The site on this target, a conserved domain protein, posed a mixed chemical problem. Acidic and basic side chains lay beside aliphatic and aromatic ones, on helices and adjoining loops, so a binder had to cover nonpolar surface while accommodating charged and polar groups. The starting binder was a 121-residue nanobody. All structures were computed, and every effect on binding was a prediction from a modelled interface, not a measurement.

Target sequence: MQYNEIIKQLREDRDLTQEQIATILNCSQTAYSKYEKGLREISIQNLIKLAKFYNVSMDYITGLTSNPKPNYITKNKIDINNNFGKINIK

Starting nanobody: DVQLQESGGGSVQAGGSLTLSCTASGLTFGIPHMGWYRQAPGKERELIATISRNAIFVYKDSVQGRFIITRDNTGDNTKSTVTLQMNRLKPEDTAVYYCNTIDSRTRTRTWGQGTRVTVSS

Here is the predicted structure of the unmutated complex.
Amino acid sequence: MQYNEIIKQLREDRDLTQEQIATILNCSQTAYSKYEKGLREISIQNLIKLAKFYNVSMDYITGLTSNPKPNYITKNKIDINNNFGKINIK
Amino acid sequence: DVQLQESGGGSVQAGGSLTLSCTASGLTFGIPHMGWYRQAPGKERELIATISRNAIFVYKDSVQGRFIITRDNTGDNTKSTVTLQMNRLKPEDTAVYYCNTIDSRTRTRTWGQGTRVTVSS
Repeated sequence: MQYNEIIKQLREDRDLTQEQIATILNCSQTAYSKYEKGLREISIQNLIKLAKFYNVSMDYITGLTSNPKPNYITKNKIDINNNFGKINIK
Repeated sequence: DVQLQESGGGSVQAGGSLTLSCTASGLTFGIPHMGWYRQAPGKERELIATISRNAIFVYKDSVQGRFIITRDNTGDNTKSTVTLQMNRLKPEDTAVYYCNTIDSRTRTRTWGQGTRVTVSS
């Protein structure tokens, strides 16, 4: 999916109107509608605002991955339960 | 598994106030986008207010200025409580109110069981 389809899906999944998202971006509803239709390119700044609002990674919202979780997810849970204490240092 | 616990419904006279609360627990993938919906008798369910992880909120026009959505998260991000303060209530606000989350990973919704709000004239 391309970014214009992804931002449409994120909005519709949450039952939000184009006008409501346009207000978040401080742009007109007509301008926002063109972003979703792929008739106008969204600025990187506005796409970052949407990624933060929807709580998805930039990789997801741009279509580089199908996983909506941020890429910075660490293995902290594994580190806590992993055998870190088994690493022998001479 | 996410669980939603709603509270705060009841009966009030027109002009009164009620506070609805919804606590999401069992959160393993962070603080979700949450919303309040309502369904009046004979009408379709409608979105009233939403709040993002970062407390960016959106209201339906008909409740703007009367309803206030707020969010309080635990420090470990395993619970989140969303509150809907409903002021200057009108008989038209009579409905069953539902809280809702959406899981961005699965795109699935979790719904509360609903809480009834009755506003008498």

Residues were numbered sequentially along each chain, without an antibody numbering scheme. Each candidate was made from, and compared with, the best design up to that point, called the baseline.

## Candidate 1: His33Met

His33 in the binder's CDR1 lay against target Arg14 and Phe53. His33Met merited attention because it improved predicted binding, and it entered the baseline. Methionine kept those contacts and also reached target Tyr54. Its flexible, nonpolar chain probably fitted the aromatic rings and the aliphatic stem of the arginine better than imidazole had.

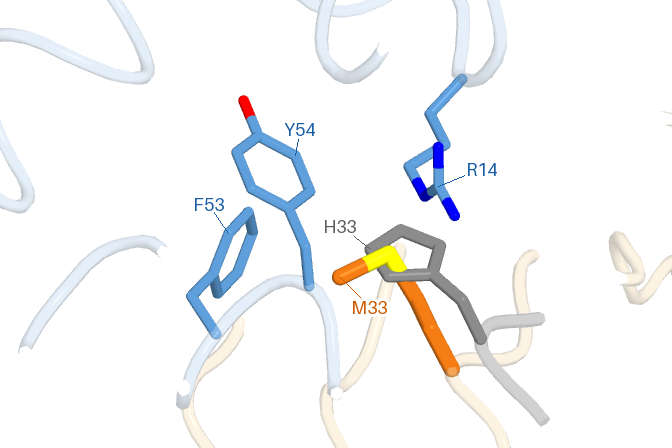
His33Met beside target Arg14, Phe53 and Tyr54, with the old side chain in gray, the new one in orange and target residues in blue. The close-ups each come from a single predicted structure, whose polar contacts are dashed; the description keeps to bonds found in a majority of the models.

## Candidate 2: Gly30His

Gly30 in CDR1 had no persistent contact with the target. For Gly30His, the predicted verdict was neutral, and the baseline stood. Histidine met target Asn55, but binder Arg53 lost its hydrogen bond to that residue, and binder Phe29 and Ile56 lost touch with target Lys69 and Ile24, respectively. The gain and losses may have cancelled.

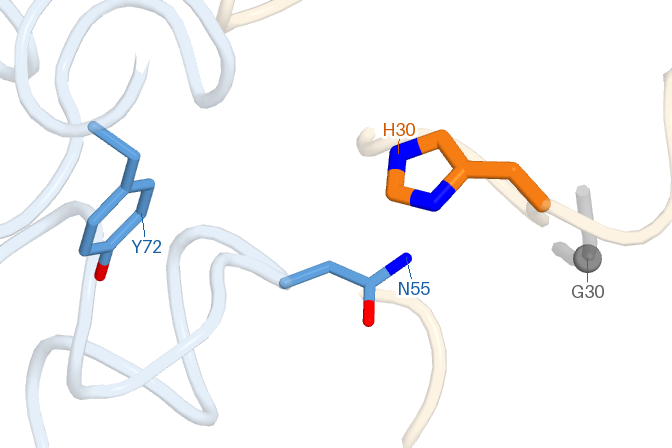
Gly30His with target Asn55 and Tyr72.

## Candidate 3: Phe29Tyr and Val58Arg

Phe29 in CDR1 rested on target Lys69, and Val58 in CDR2 on target Leu16, Gln20 and Ile24. The binder bearing Phe29Tyr and Val58Arg was predicted to bind far worse than the baseline. It could not be placed reliably on the target. A long, charged arginine plausibly suited the largely aliphatic patch poorly, although the tyrosine could also have contributed.

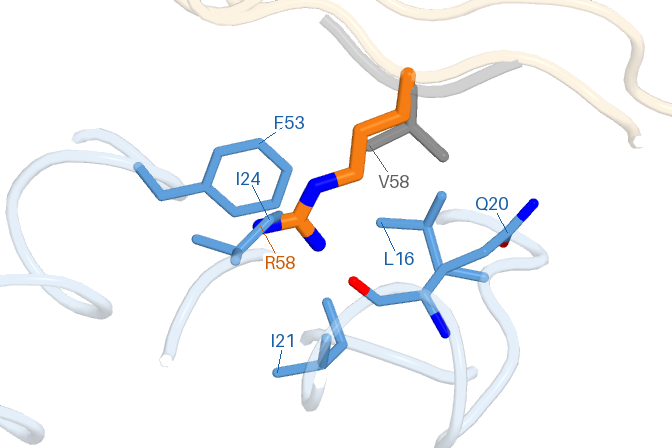
Val58Arg with target Leu16, Gln20, Ile21, Ile24 and Phe53.

## Candidate 4: Ser52Phe and Arg53Ile

In CDR2, Ser52 touched target Phe53 and Arg53 hydrogen-bonded to target Asn55. Ser52Phe with Arg53Ile impaired predicted binding and was not kept. The new phenylalanine contacted target Leu16 and Phe53, while isoleucine touched Asn55 without the hydrogen bond. The binder moved, separating its Met33 from target Phe53 and Tyr54 and loosening the contact of its framework Tyr37 with target Asp15. Added bulk may have pushed it out of register.

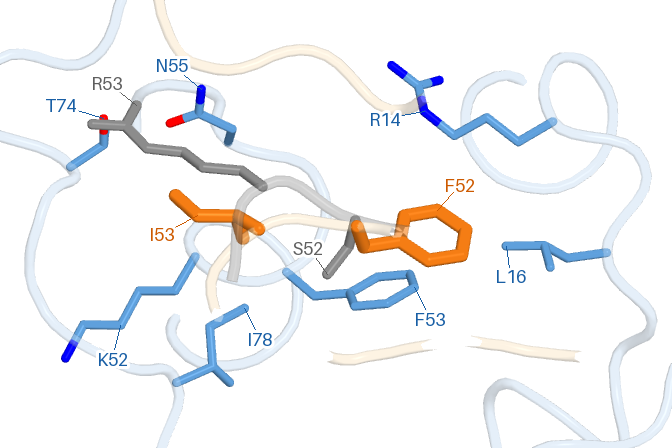
Ser52Phe and Arg53Ile with target residues including Leu16, Phe53 and Asn55.

## Candidate 5: Arg109Asn

Arg109 in CDR3 formed a salt bridge with target Asp15 and a hydrogen bond to the backbone of target Asp13. For Arg109Asn, the computed verdict was strongly unfavorable. No dependable bound arrangement emerged. Asparagine is short and neutral, so this single edit suggested that the acidic spot needed a positive charge, a long reach or both.

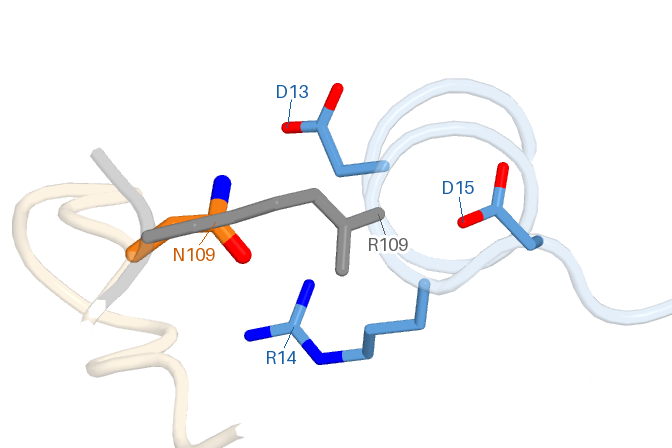
Arg109Asn with target Asp13, Arg14 and Asp15.

## Candidate 6: Ser52Asn and Arg109Lys

Binder Ser52 sat against target Phe53, and binder Arg109 engaged target Asp15 and the Asp13 backbone. With Ser52Asn and Arg109Lys, the binder was predicted to hold the target better than the baseline did, and both edits were carried forward.

Lysine preserved the arginine's interactions. Asparagine stayed against Phe53 and added a hydrogen bond to its backbone. Elsewhere, binder Ile31 lost a backbone hydrogen bond to target Asn55, and binder Ile56 left target Ile24. The new amide bond was a plausible source of the gain, but neither edit was tested alone.

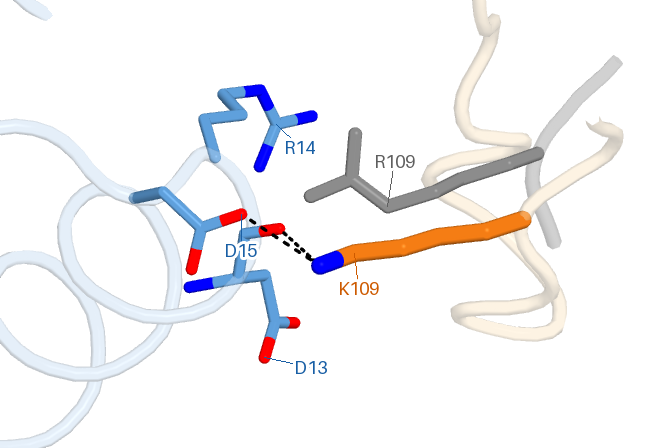
Arg109Lys with target Asp13, Arg14 and Asp15.

## Candidate 7: Ile102Tyr, Ser104Asn and Arg105Asp

In CDR3, Ile102 lay against target Asp13 and Arg14, Ser104 hydrogen-bonded to Arg14, and both Ser104 and Arg105 touched target Pro68. Ile102Tyr, Ser104Asn and Arg105Asp together improved predicted binding and joined the baseline.

Tyrosine kept the isoleucine's contacts and added a hydrogen bond to Asp13. Asparagine retained the Arg14 bond and also bonded to the backbone of target Tyr54 and Asn55. Aspartate lay against target Lys69, a complementary charge, while binder Met33 lost contact with Tyr54. Better polar pairing probably explained the gain, which could not be divided among the edits.

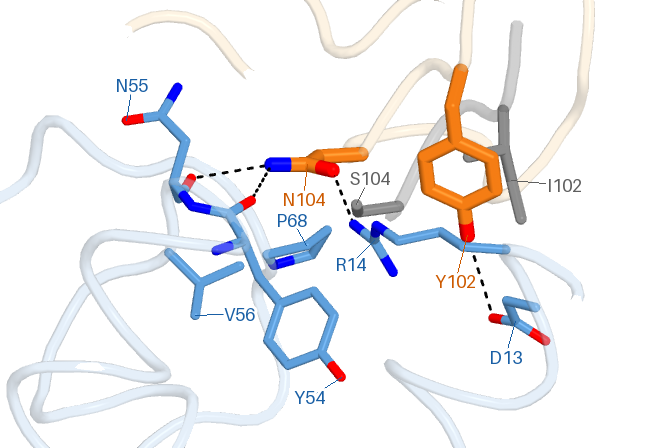
Ile102Tyr and Ser104Asn with target Asp13, Arg14, Tyr54, Asn55, Val56 and Pro68.

## Candidate 8: Asn104Tyr

Binder Asn104 linked target Arg14 to the backbone of target Tyr54 and Asn55. The predicted verdict on Asn104Tyr was strongly unfavorable. Tyrosine still bonded to Arg14 and the Tyr54 backbone, and it leaned on target Arg14, Asn55 and Val56, but the Asn55 backbone bond disappeared. A compact amide apparently suited this polar niche better than a large ring.

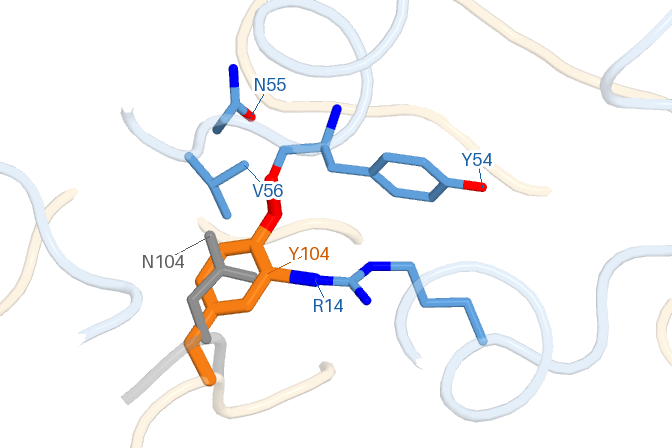
Asn104Tyr with target Arg14, Tyr54, Asn55 and Val56.

## Candidate 9: Tyr102Trp, Asn104Thr and Arg107Asn

In CDR3, Tyr102 hydrogen-bonded to target Asp13, and Asn104 to target Arg14 and the nearby backbone. Arg107 hydrogen-bonded to target Gln9 and formed a salt bridge with Asp13. The binder bearing Tyr102Trp, Asn104Thr and Arg107Asn was expected to bind far worse than the baseline.

It settled in a different position, with tryptophan against Asp13 and Arg14, threonine against target Lys69 and asparagine against target Pro68. None retained its predecessor's polar bonds, and that collective loss was the likely cause.

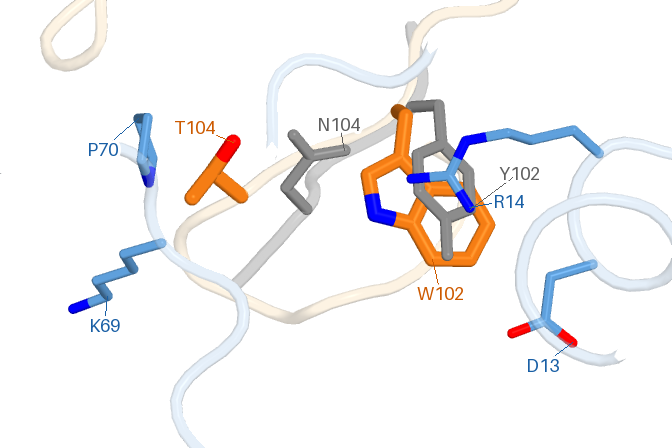
Tyr102Trp and Asn104Thr with target Asp13, Arg14, Lys69 and Pro70.

## Candidate 10: Asn104Trp

Binder Asn104 held its hydrogen bonds to target Arg14 and the backbone of Tyr54 and Asn55. Asn104Trp was informative because it sharply impaired predicted binding. Tryptophan spread across target Arg14, Tyr54 to Val56 and Pro68 to Pro70, but made none of those bonds. The binder was displaced, and its Asn52 gained a bond to the backbone of target Lys52. As with tyrosine, broader contact seemed unable to replace well-placed hydrogen bonds.

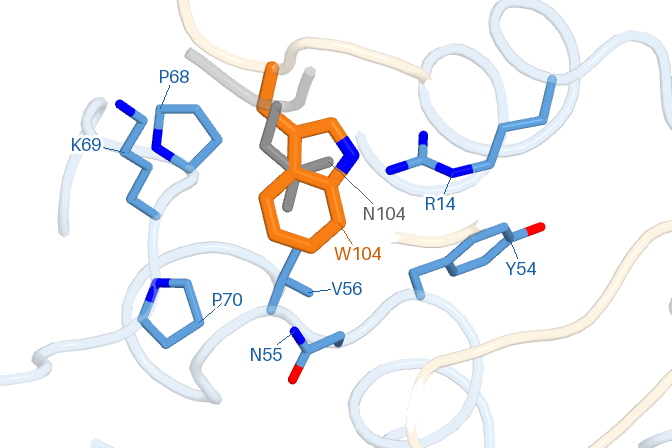
Asn104Trp with target residues including Arg14, Tyr54, Asn55 and Pro68.

## Candidate 11: Met33Leu, Val58Ile and Asp105Ile

Binder Met33 contacted target Arg14 and Phe53, Val58 covered target Leu16, Gln20, Ile24 and Phe53, and Asp105 met target Lys69. For Met33Leu, Val58Ile and Asp105Ile together, the computed verdict was unfavorable.

Leu33 and Ile58 kept the same partners, whereas Ile105 only grazed target Pro68. The binder shifted, its framework Leu47 left target Asp15, and its Tyr59 lost a backbone hydrogen bond to Gln20. Either the altered aliphatic shapes or removal of the charge near Lys69 could have been responsible.

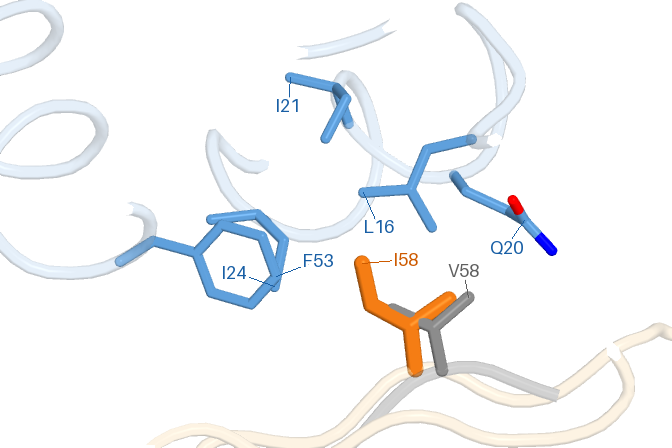
Val58Ile with target Leu16, Gln20, Ile21, Ile24 and Phe53.

## Candidate 12: Phe57Thr

Phe57 in CDR2 made no lasting contact with the target. The binder bearing Phe57Thr was predicted to bind better than the baseline, and the edit was retained. Threonine made no lasting contact either, so the contacts did not explain the gain. An indirect effect on the shape of CDR2 was possible.

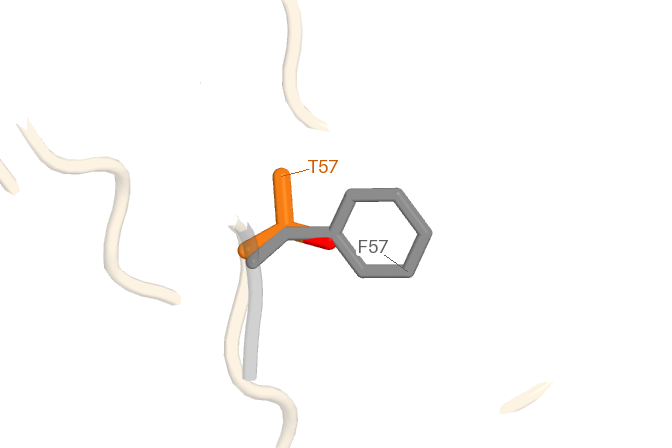
Phe57Thr, with no target residue close enough to be drawn.

## Candidate 13: Met33Phe and Asn52Leu

Binder Met33 lay against target Arg14 and Phe53, and binder Asn52 bonded to the Phe53 backbone. Met33Phe with Asn52Leu greatly weakened predicted binding. Phenylalanine kept methionine's partners and added target Tyr54. Leucine touched Phe53 but could not supply the hydrogen bond, and binder Arg53 lost contact with target Asn55. The missing bond or the rigid ring at position 33 may have caused the decline.

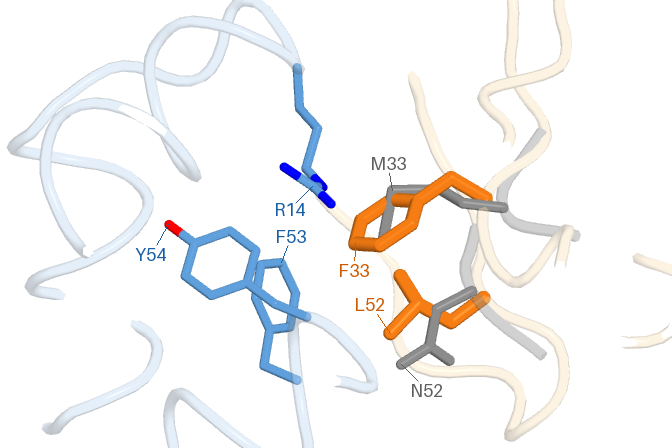
Met33Phe and Asn52Leu with target Arg14, Phe53 and Tyr54.

## Candidate 14: Asn52Asp and Lys109Ile

Binder Asn52 bonded to the backbone of target Phe53, while Lys109 engaged target Asp15 and the Asp13 backbone. The predicted verdict on Asn52Asp with Lys109Ile was strongly unfavorable. The modelled complex was too uncertain for contacts to be assigned. Isoleucine removed the positive charge, as Arg109Asn had, and aspartate lacked asparagine's side-chain hydrogen-bond donor. Both could have mattered.

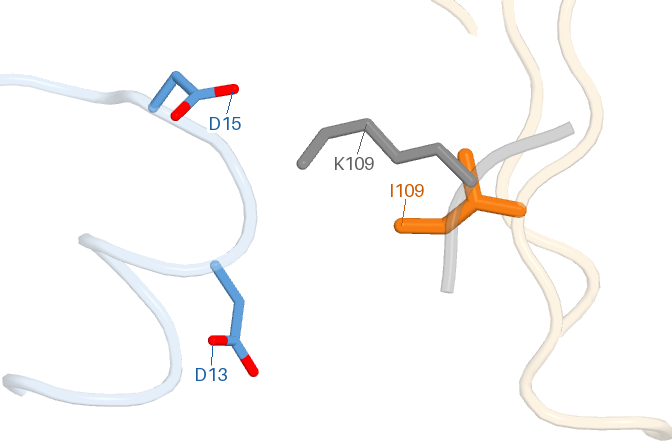
Lys109Ile with target Asp13 and Asp15.

## Candidate 15: Phe29Asp, Asn52Ile and Tyr102Asp

Binder Phe29 only brushed target Lys69, Asn52 bonded to the backbone of target Phe53, and Tyr102 bonded to target Asp13 while lying against Arg14. The binder bearing Phe29Asp, Asn52Ile and Tyr102Asp was computed to bind far worse than the baseline. No credible binding orientation was found. An aspartate near Asp13 could have been repelled, and isoleucine could not bond as asparagine had, but these effects were not separated.

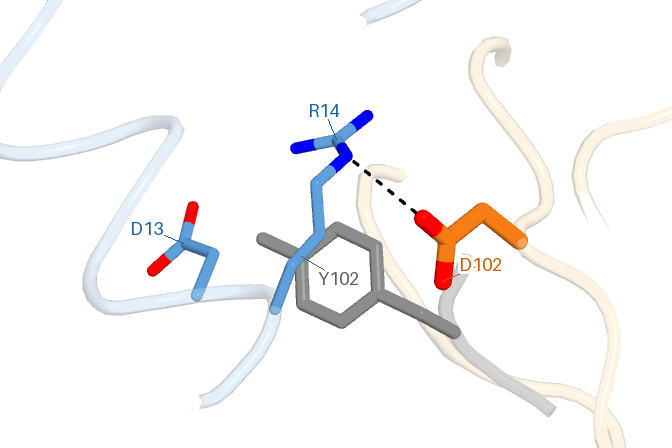
Tyr102Asp with target Asp13 and Arg14.

## Candidate 16: Asn52Ile and Arg107Lys

Binder Asn52 bonded to the backbone of target Phe53, and Arg107 held target Gln9 and Asp13. Asn52Ile with Arg107Lys severely impaired predicted binding. Isoleucine touched Phe53 without the hydrogen bond, and lysine left its predecessor's partners to bond with target Tyr60.

As the binder repositioned, its Arg53 gained a bond to target Asn55, but its Met33 left target Phe53 and its Val58 left target Leu16. Charge alone may not have sufficed at position 107, although the accompanying edit left this uncertain.

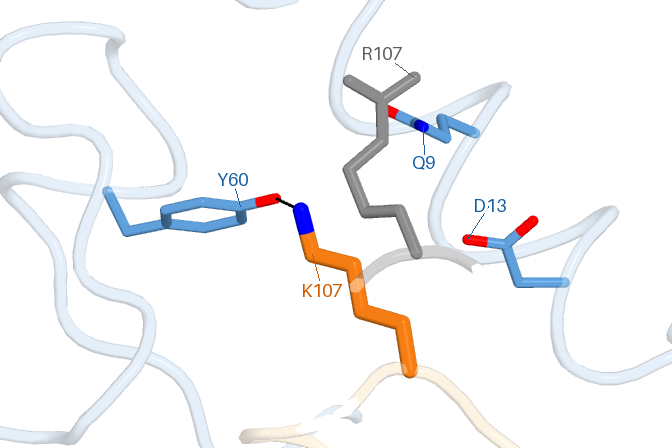
Arg107Lys with target Gln9, Asp13 and Tyr60.

## Final design and site preferences

The best design was candidate 12, which carried His33Met, Ser52Asn, Phe57Thr, Ile102Tyr, Ser104Asn, Arg105Asp and Arg109Lys. Its predicted binding was far better than that of the starting nanobody, and its interface was modelled with confidence.

Final sequence: DVQLQESGGGSVQAGGSLTLSCTASGLTFGIPMMGWYRQAPGKERELIATINRNAITVYKDSVQGRFIITRDNTGDNTKSTVTLQMNRLKPEDTAVYYCNTYDNDTRTKTWGQGTRVTVSS

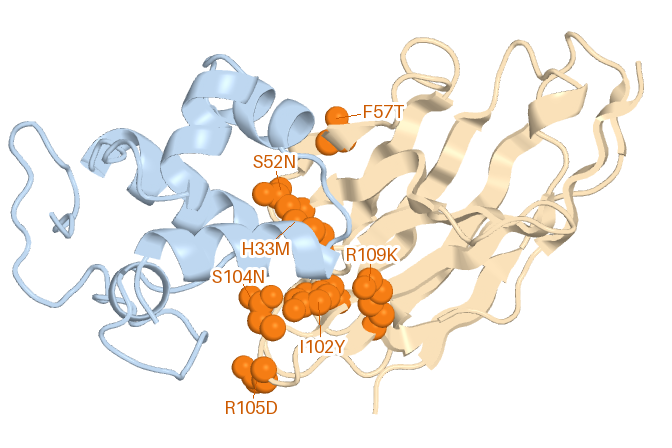
The final complex, with the target in pale blue, the binder in pale orange and side chains that differ from the start as orange spheres.

At target Asp13 and Asp15, the predictions favored long, basic side chains and hydrogen-bond donors. Lysine or arginine served at binder position 109. Binder Arg107 bridged target Gln9 and Asp13, Tyr102 bonded to Asp13, and framework Tyr37 bonded to Asp15 with Leu47 alongside. Binder Asp105 formed a salt bridge with target Lys69 in the final model, while binder Asp61 remained near the like-charged target Glu19, an untested mismatch.

Along the backbone of target Phe53 to Asn55, the predictions favored compact amides. The evidence was firmest for binder Asn104, and less direct for Asn52, which was only ever changed alongside other residues. Over target Leu16, Phe53 and the Arg14 stem, the favored cover was modest and nonpolar, supplied by binder Met33, Ile56 and Val58. Threonine was preferred to phenylalanine at position 57 for reasons that remained unclear.

The predictions argued most clearly against removing the positive charge at binder position 109 and against large aromatic rings at 104. More tentatively, they disfavored a charge at 58, an acid at 102, replacing Arg107, and trading the hydrogen bond at 52 for nonpolar bulk.